Side-chain swaps in a minibinder for an archaeal regulator

The target was a winged helix-turn-helix transcriptional regulator from Archaea.

Target sequence: MIIKKVKIFKALSDETRLKILSYLLEHDYCACDFASLTAKDQTTISKHLKVLVEAGLLKYEKHGRNIIYSISDSATTQLLQTFGIGDIKICHENAPSCCACKVDNGKINEKC

Starting binder sequence: SDALTKSVKKARKKNKKFISKFVDEIKEELKGGDSDPDELEEIKAALEETLKVFEKFYEKVLKSLKKKG

The predicted pose of the binder on its target:
Amino acid sequence: MIIKKVKIFKALSDETRLKILSYLLEHDYCACDFASLTAKDQTTISKHLKVLVEAGLLKYEKHGRNIIYSISDSATTQLLQTFGIGDIKICHENAPSCCACKVDNGKINEKC
Amino acid sequence: SDALTKSVKKARKKNKKFISKFVDEIKEELKGGDSDPDELEEIKAALEETLKVFEKFYEKVLKSLKKKG
Repeated sequence: MIIKKVKIFKALSDETRLKILSYLLEHDYCACDFASLTAKDQTTISKHLKVLVEAGLLKYEKHGRNIIYSISDSATTQLLQTFGIGDIKICHENAPSCCACKVDNGKINEKC
Repeated sequence: SDALTKSVKKARKKNKKFISKFVDEIKEELKGGDSDPDELEEIKAALEETLKVFEKFYEKVLKSLKKKG
């Protein structure tokens, strides 16, 4: 209820976590991709992902050694879009397993 | 790029408007006395901090786009 809203907004109160969420609104990613996408080490990324999962914003699935993260559900996607996070489409050309994208008039420019 | 700058400004406006609306709703809840005042004050502080972080994030992105343009 109100406590869940506090946890959600505290999870959104970090620049790196906002970047992670903006990427996940476009595609699912494995945990290792975010080090390149955010220019942070993997330990820092793991802490951020944990905060986002605990806030109920993300879910994950294990695929062997890899952990794939996605937005928790469509209601969460709509909430994040209400905050305007989905309108920030920043492509990072260093994304090893997913396409780098550019936001160009709301259109995604992919090279996969 | 002009399109990316426009997208960032749009996101900034939507975010600011949405968070400000929640802050106003919290203020009305505090006046009504229907909720725990300490809990509502904590939520208000969290919303204000989140808005501050979003503003700094958007400012950095806009500055970066300006330098490249």

All structures and binding outcomes here came from computational prediction, and none was measured experimentally.

The first mutant combined p.Ala46Leu, p.Thr50Val and p.Lys56Arg in the binder's second helix. Ala46 had grazed target Lys10, Thr50 had touched target Leu12 and hydrogen-bonded to the Phe9 backbone, and Lys56 had lacked a steady partner. This mutant outperformed the starting design in silico and became the baseline. Leu46 packed against target Val6, Phe9 and Lys10, Val50 met Phe9 and Ser13, and Arg56 formed a salt bridge with Glu15. Better nonpolar coverage and the new charge pair may have outweighed a lost salt bridge from binder Glu42 to target Lys10.

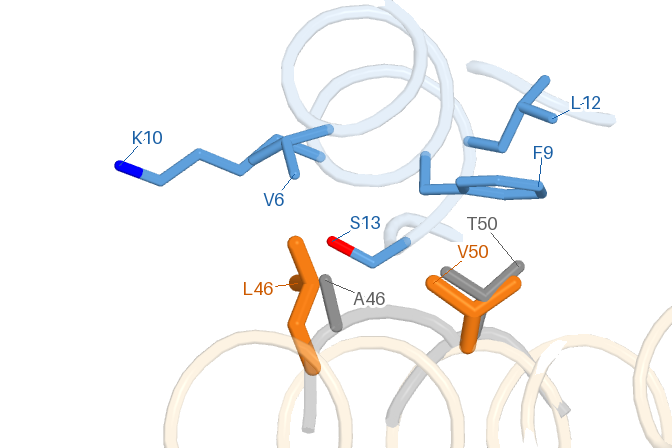
The swaps p.Thr50Val and p.Ala46Leu near target Val6, Phe9, Lys10, Leu12 and Ser13, with old side chains gray, new ones orange and target residues blue. The close-ups each come from a single predicted structure, whose polar contacts are dashed; some don't hold up in repeat predictions, and the text doesn't count them.

Next came p.Phe18Met, p.Val53Ala and p.Tyr58Lys. In the first helix, Phe18 had rested on target Thr82 and Phe83. In the second, Val53 had covered target Ser13, Asp14 and Glu15, while Tyr58 had contacted Ile88 and hydrogen-bonded to the Phe83 backbone. Predicted binding was weaker, with no reliable placement of the binder, and the cause could not be assigned to one swap.

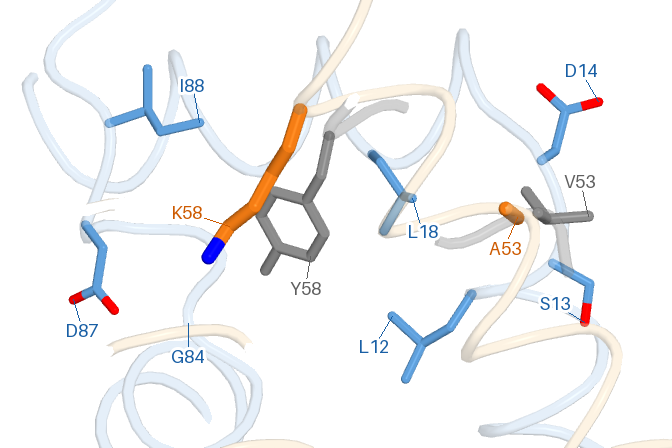
The swaps p.Val53Ala and p.Tyr58Lys near target Ser13, Asp14, Gly84 and Ile88.

The single swap p.Val53Leu lengthened the side chain facing target Ser13 to Glu15, where a loop enters a helix. It was predicted to be damaging. No dependable complex emerged, suggesting too little room for leucine.

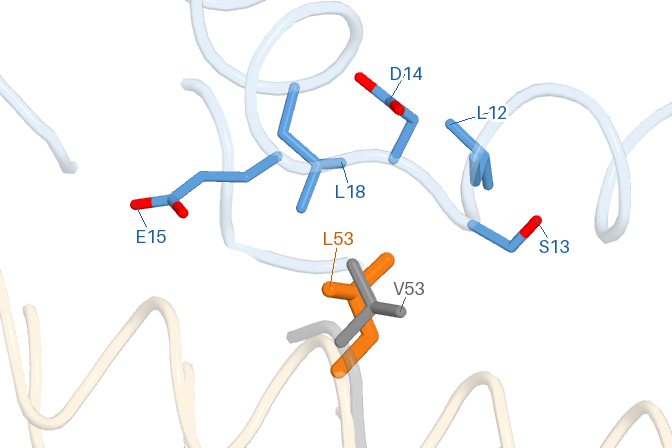
The swap p.Val53Leu beside target Ser13, Asp14 and Glu15.

The same side chain was shortened by p.Val53Ala alone. This was predicted to be tolerated, about level with the baseline, which kept valine. Alanine still touched target Ser13 and Asp14, and binder Val8 reached target Ile88, although Arg56 lost its salt bridge. A methyl group apparently sufficed here, which pointed to the other swaps in the earlier mutant containing it.

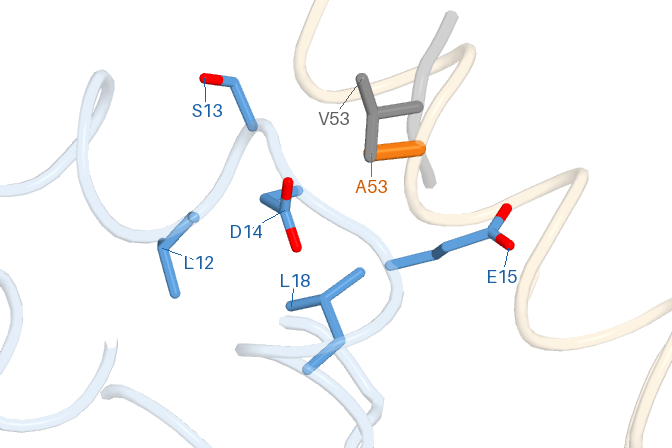
The swap p.Val53Ala beside target Ser13, Asp14 and Glu15.

With p.Arg56Met, a neutral side chain replaced the binder's salt-bridge partner for target Glu15. The mutant underperformed in silico, and its position on the target was uncertain. Positive charge near Glu15 probably helped, even though the preceding mutant had managed without a steady bridge.

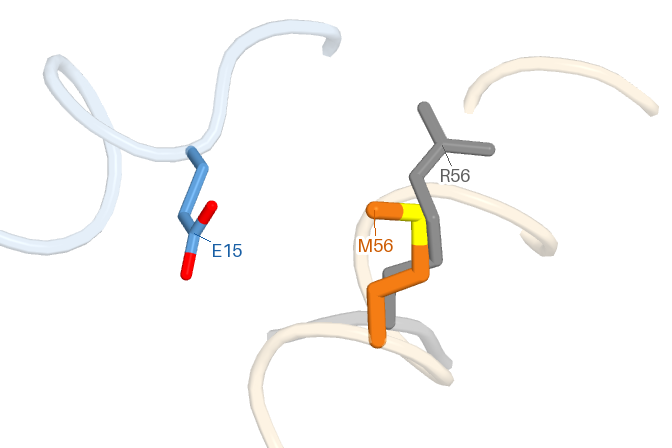
The swap p.Arg56Met near target Glu15.

Another mutant carried p.Ile26Val, p.Leu46Tyr and p.Val50Phe. Ile26, in the first helix, had touched target Ile2, while Leu46 and Val50 had both lain against target Phe9. It was a poorer predicted binder and had no trustworthy pose. The added rings may have crowded Phe9, though shortening Ile26 could also have mattered.

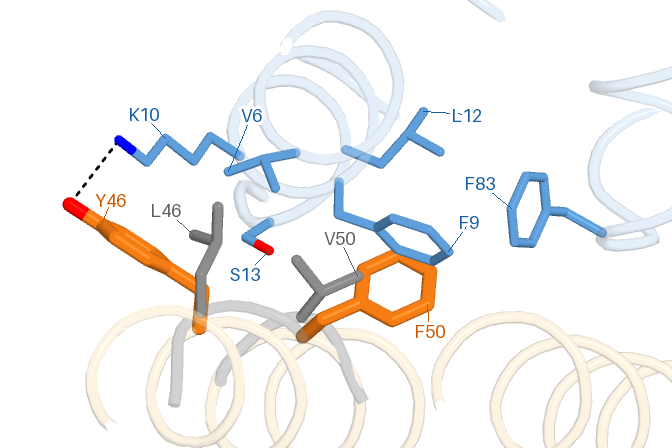
The swaps p.Leu46Tyr and p.Val50Phe near target Val6, Phe9, Lys10 and Ser13.

The swaps p.Leu46Lys, p.Leu47Ala and p.Val53Gly altered both leucines on target Phe9 and the valine over Ser13 to Glu15. The result was far inferior by the score, without a credible complex. Plausibly, nonpolar packing was stripped away, lysine was repelled by target Lys10, and glycine loosened the helix.

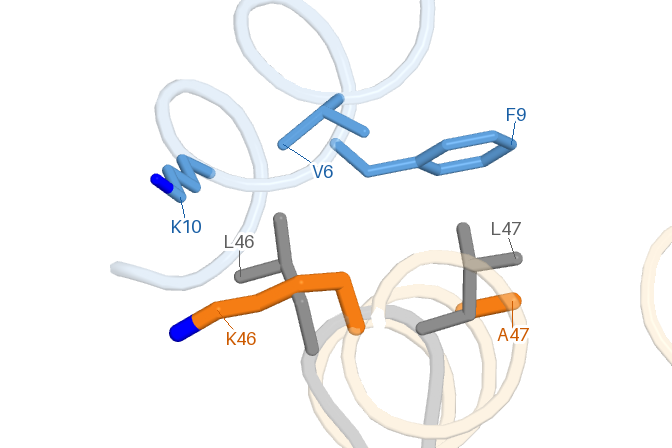
The swaps p.Leu46Lys and p.Leu47Ala near target Val6, Phe9 and Lys10.

Aromatic rings entered the second helix through p.Leu47Trp and p.Val53His, at positions that had contacted target Phe9 and Ser13 to Glu15, respectively. Predicted binding was much weaker, and the binder could not be placed with confidence. Either ring might have been too bulky.

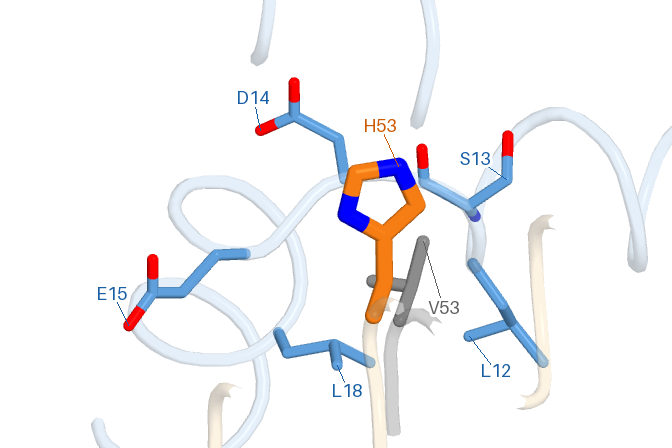
The swap p.Val53His beside target Ser13, Asp14 and Glu15.

The following mutant joined p.Lys14Ser, p.Phe22Tyr and p.Val50Phe. In the first helix, Lys14 had paired with target Asp87, touched Thr82 and hydrogen-bonded to the Gln81 backbone, while Phe22 had packed against Lys5 and Phe9. Val50 had met target Phe9 and Ser13. The mutant underperformed in silico, leaving its pose unresolved. Phenylalanine at binder position 50 had again accompanied a decline, but losing lysine's charge or burying a hydroxyl were also possible causes.

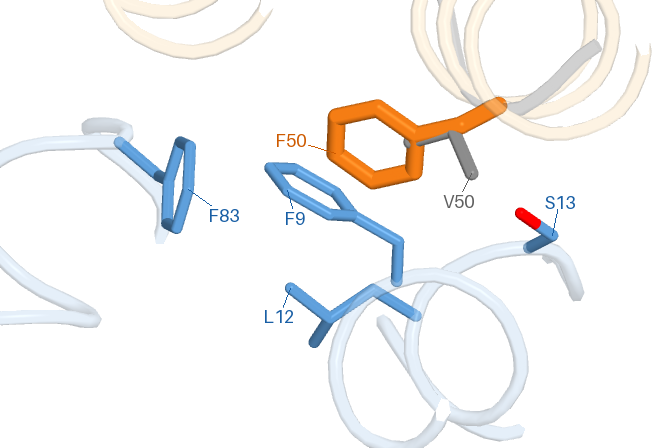
The swap p.Val50Phe near target Phe9, Leu12, Ser13 and Phe83.

Then p.Ser7Glu, p.Ile19Met and p.Leu46Arg were combined. Ser7 had hydrogen-bonded to the target's Asp87 backbone, Ile19 had touched its Phe83, and Leu46 had covered its Val6, Phe9 and Lys10. The set was predicted to be damaging and gave no reliable structure of the complex. Like charges may have clashed, with binder Glu7 near target Asp87 and binder Arg46 near target Lys10.

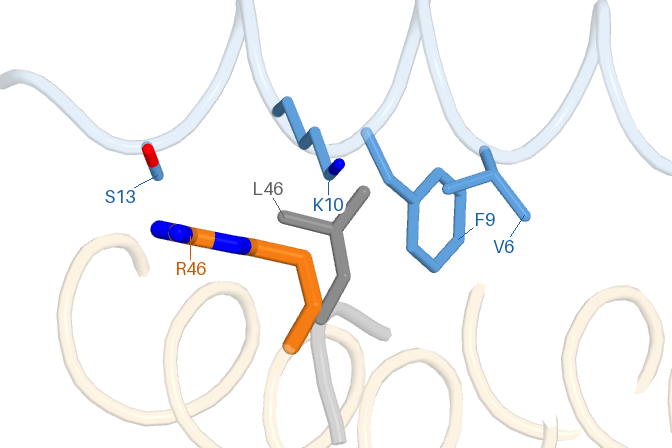
The swap p.Leu46Arg near target Val6, Phe9, Lys10 and Ser13.

In the first helix, p.Leu4Arg accompanied p.Asn15Ala. Leu4 had made no lasting contact, whereas Asn15 had touched target Phe83 and hydrogen-bonded to its backbone. This mutant was superior by the score, and both swaps entered the baseline. Arg4 lay along the target's loop residue Lys89 and hydrogen-bonded to its backbone, while Ala15 still touched Phe83. The gain could have come from arginine's reach, alanine's preference for helices, or both.

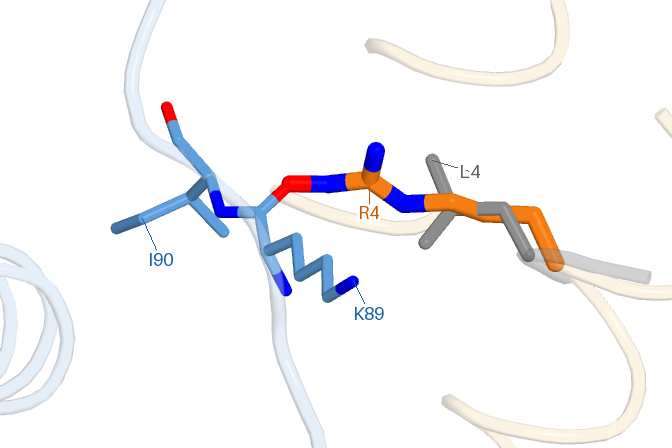
The swap p.Leu4Arg near target Lys89 and Ile90.

The swaps p.Arg4Trp, p.Glu29Tyr and p.Lys68Gln replaced that partner of target Lys89 and two residues without steady contacts, one in each helix. The mutant was a poorer predicted binder. Trp4 only brushed target His92, Tyr29 reached Ile2, and Gln68 remained unengaged. Binder Glu25 gained a salt bridge to target Lys5 and binder Phe18 reached Phe9, but contacts from binder Ile19 to target Phe83 and binder Phe54 to target Ile85 disappeared. The new contacts apparently did not repay the losses.

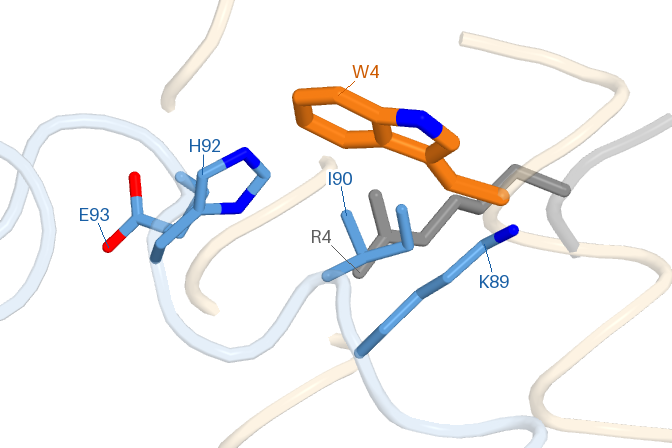
The swap p.Arg4Trp near target Lys89, Ile90 and His92.

A further mutant contained p.Ala11Leu, p.Glu39Phe and p.Phe57Tyr. Ala11 had sat against target Gly84, Glu39 had grazed Ile3, and Phe57, in the second helix, had packed among Leu18, Lys19, Ile88 and Ile90. Predicted binding was weaker. Leu11 still met target Gly84 and Phe39 touched Ile2, but Tyr57 retained only Leu18. Binder Arg4 and Ser7 also lost their hydrogen bonds to the target backbone. The tyrosine hydroxyl may have suited its largely nonpolar site poorly, although its effect was not isolated.

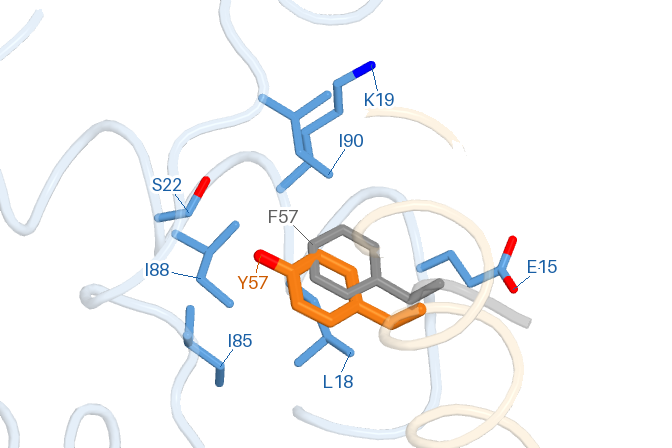
The swap p.Phe57Tyr near target Leu18, Lys19, Ile88 and Ile90.

On its own, p.Val53Gly removed the side chain over target Ser13 to Glu15. It was inferior to the baseline by the score. Glycine only skimmed target Leu18, binder Leu46 slipped off target Phe9, and Arg56 lost its salt bridge. Together with the alanine and leucine results, this suggested that the site needed a small side chain and a steady helix.

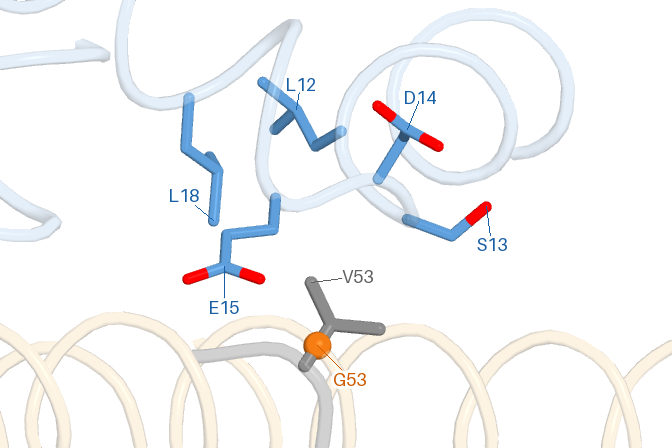
The swap p.Val53Gly near target Ser13, Asp14, Glu15 and Leu18.

Next, p.Glu25Val, p.Glu49Gly and p.Val53Tyr were tried together. The glutamates had only brushed target Ile2 and Ser13, respectively, while Val53 had packed on Ser13 to Glu15. The mutant underperformed badly in silico and yielded no dependable pose. Tyrosine probably overfilled a site where even leucine had fared poorly, and glycine may have destabilized the helix.

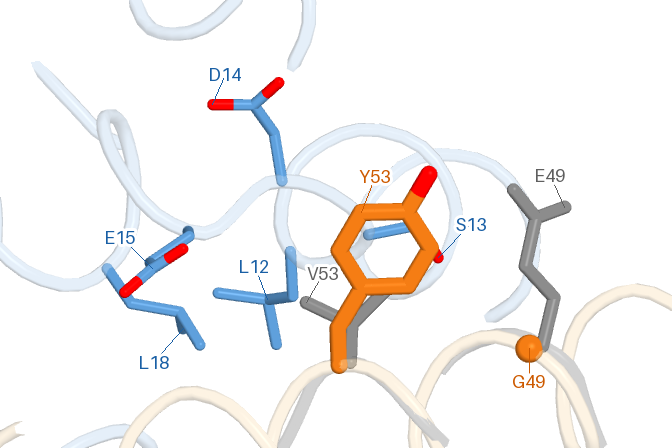
The swaps p.Val53Tyr and p.Glu49Gly near target Ser13, Asp14 and Glu15.

The single swap p.Phe57Leu exchanged the ring lying among target Leu18, Lys19, Ile88 and Ile90 for a smaller, branched side chain. It was predicted to be severely damaging, and the binder's placement became uncertain. Being nonpolar was apparently not enough, perhaps because only a broad ring could span these residues.

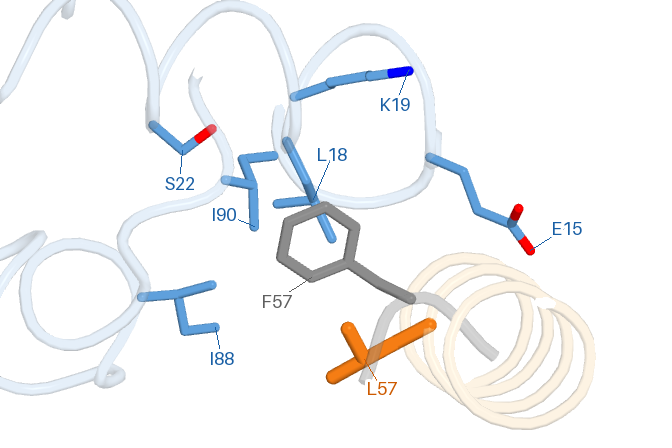
The swap p.Phe57Leu, laid onto the baseline's pose, near target Leu18, Lys19, Ile88 and Ile90.

With p.Arg4Lys, the residue bonded to the target's Lys89 backbone changed shape but kept its charge. Predicted binding was essentially unchanged, and the baseline kept arginine. Lys4 made no steady contact, so that hydrogen bond seemed dispensable. The earlier gain may have owed more to positive charge or to Ala15.

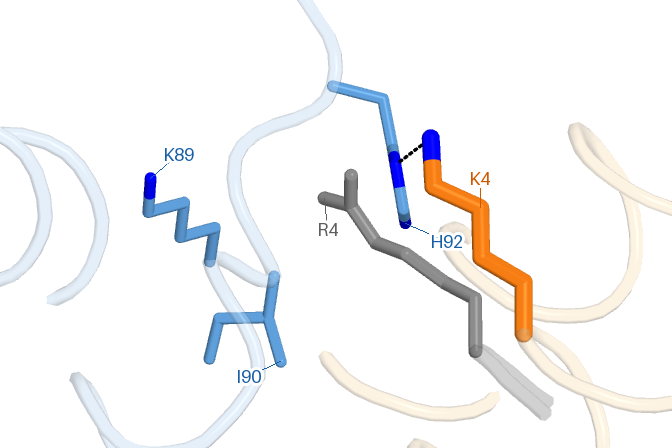
The swap p.Arg4Lys near target Lys89, Ile90 and His92.

Another mutant paired p.Glu29Ile with p.Leu47Trp. Glu29 had lacked a stable partner, and Leu47 had packed against target Phe9. This was a much poorer predicted binder, with no credible pose. Both mutants containing Trp47 had fallen sharply, suggesting crowding near Phe9, though neither tested it alone.

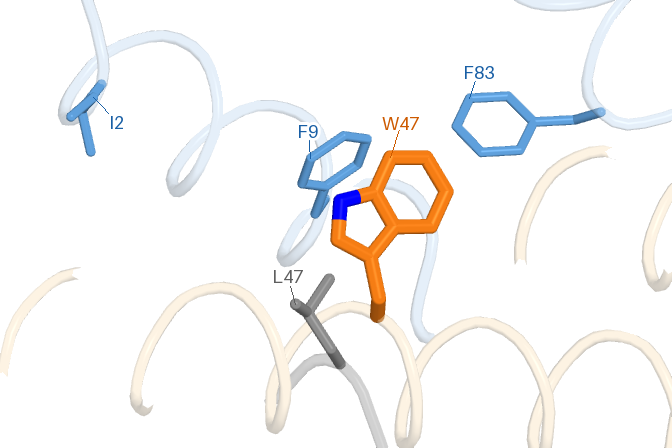
The swap p.Leu47Trp near target Ile2, Phe9 and Phe83.

The swap p.Phe18Ala removed the first-helix ring that had rested on target Thr82 and Phe83. It was predicted to be highly advantageous and joined the baseline. Ala18 still touched target Phe83. Binder Val8 gained contact with target Ile88, and binder Lys14 with Gly84 and Asp87, while Ser7 lost its hydrogen bond and Arg4 its packing on Lys89. Removing bulk may have let the helix settle more comfortably, although the contacts alone did not explain so large a gain.

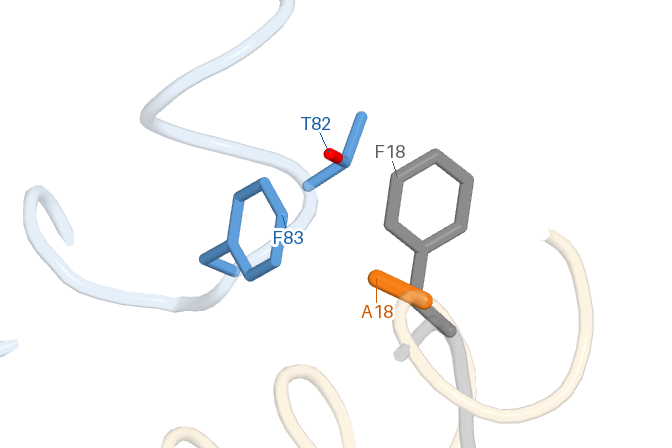
The swap p.Phe18Ala beside target Thr82 and Phe83.

That mutant was the best overall, a far better predicted binder than the starting design, with a confidently modelled interface. It carried p.Leu4Arg, p.Asn15Ala, p.Phe18Ala, p.Ala46Leu, p.Thr50Val and p.Lys56Arg.

Final binder sequence: SDARTKSVKKARKKAKKAISKFVDEIKEELKGGDSDPDELEEIKALLEEVLKVFERFYEKVLKSLKKKG

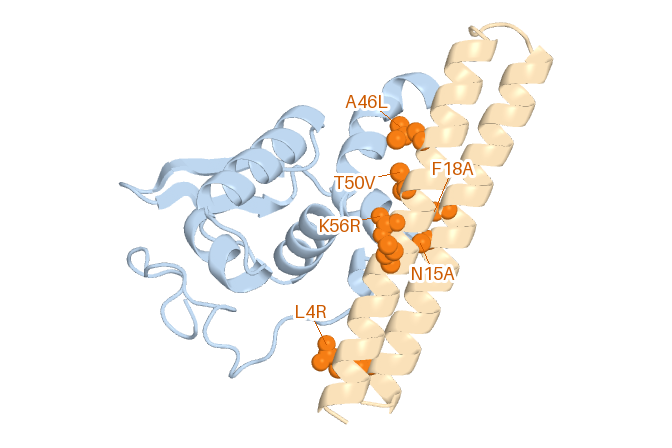
The whole final complex, with the target pale blue, the binder pale orange and side chains that differ from the start as orange spheres.

Overall, the predictions favored a nonpolar binder face of carefully matched size. Target Phe9 was surrounded by binder Phe22, Ile43, Leu46, Leu47 and Val50, and binder Phe54 lay against target Leu12, Leu18, Phe83 and Ile85. The clearest single-swap preferences were phenylalanine at binder position 57, against target Leu18, Lys19 and Ile88; alanine at 18, against target Phe83; and valine or alanine at 53, against target Ser13 and Asp14. At the edges, the favored design placed positive charge opposite acidic target residues, with Arg56 and Lys60 facing Glu15 and Lys14 facing Asp87, and used Tyr58 to hydrogen-bond to the target backbone from Phe83 to Ile85. Binder position 4 accepted arginine or lysine.

The predictions disfavored leucine at binder position 57, methionine at 56, and glycine or anything larger than valine at 53. With less certainty, because those swaps came in groups, they also argued against rings at 46, 47 and 50 and against positive charge at 46.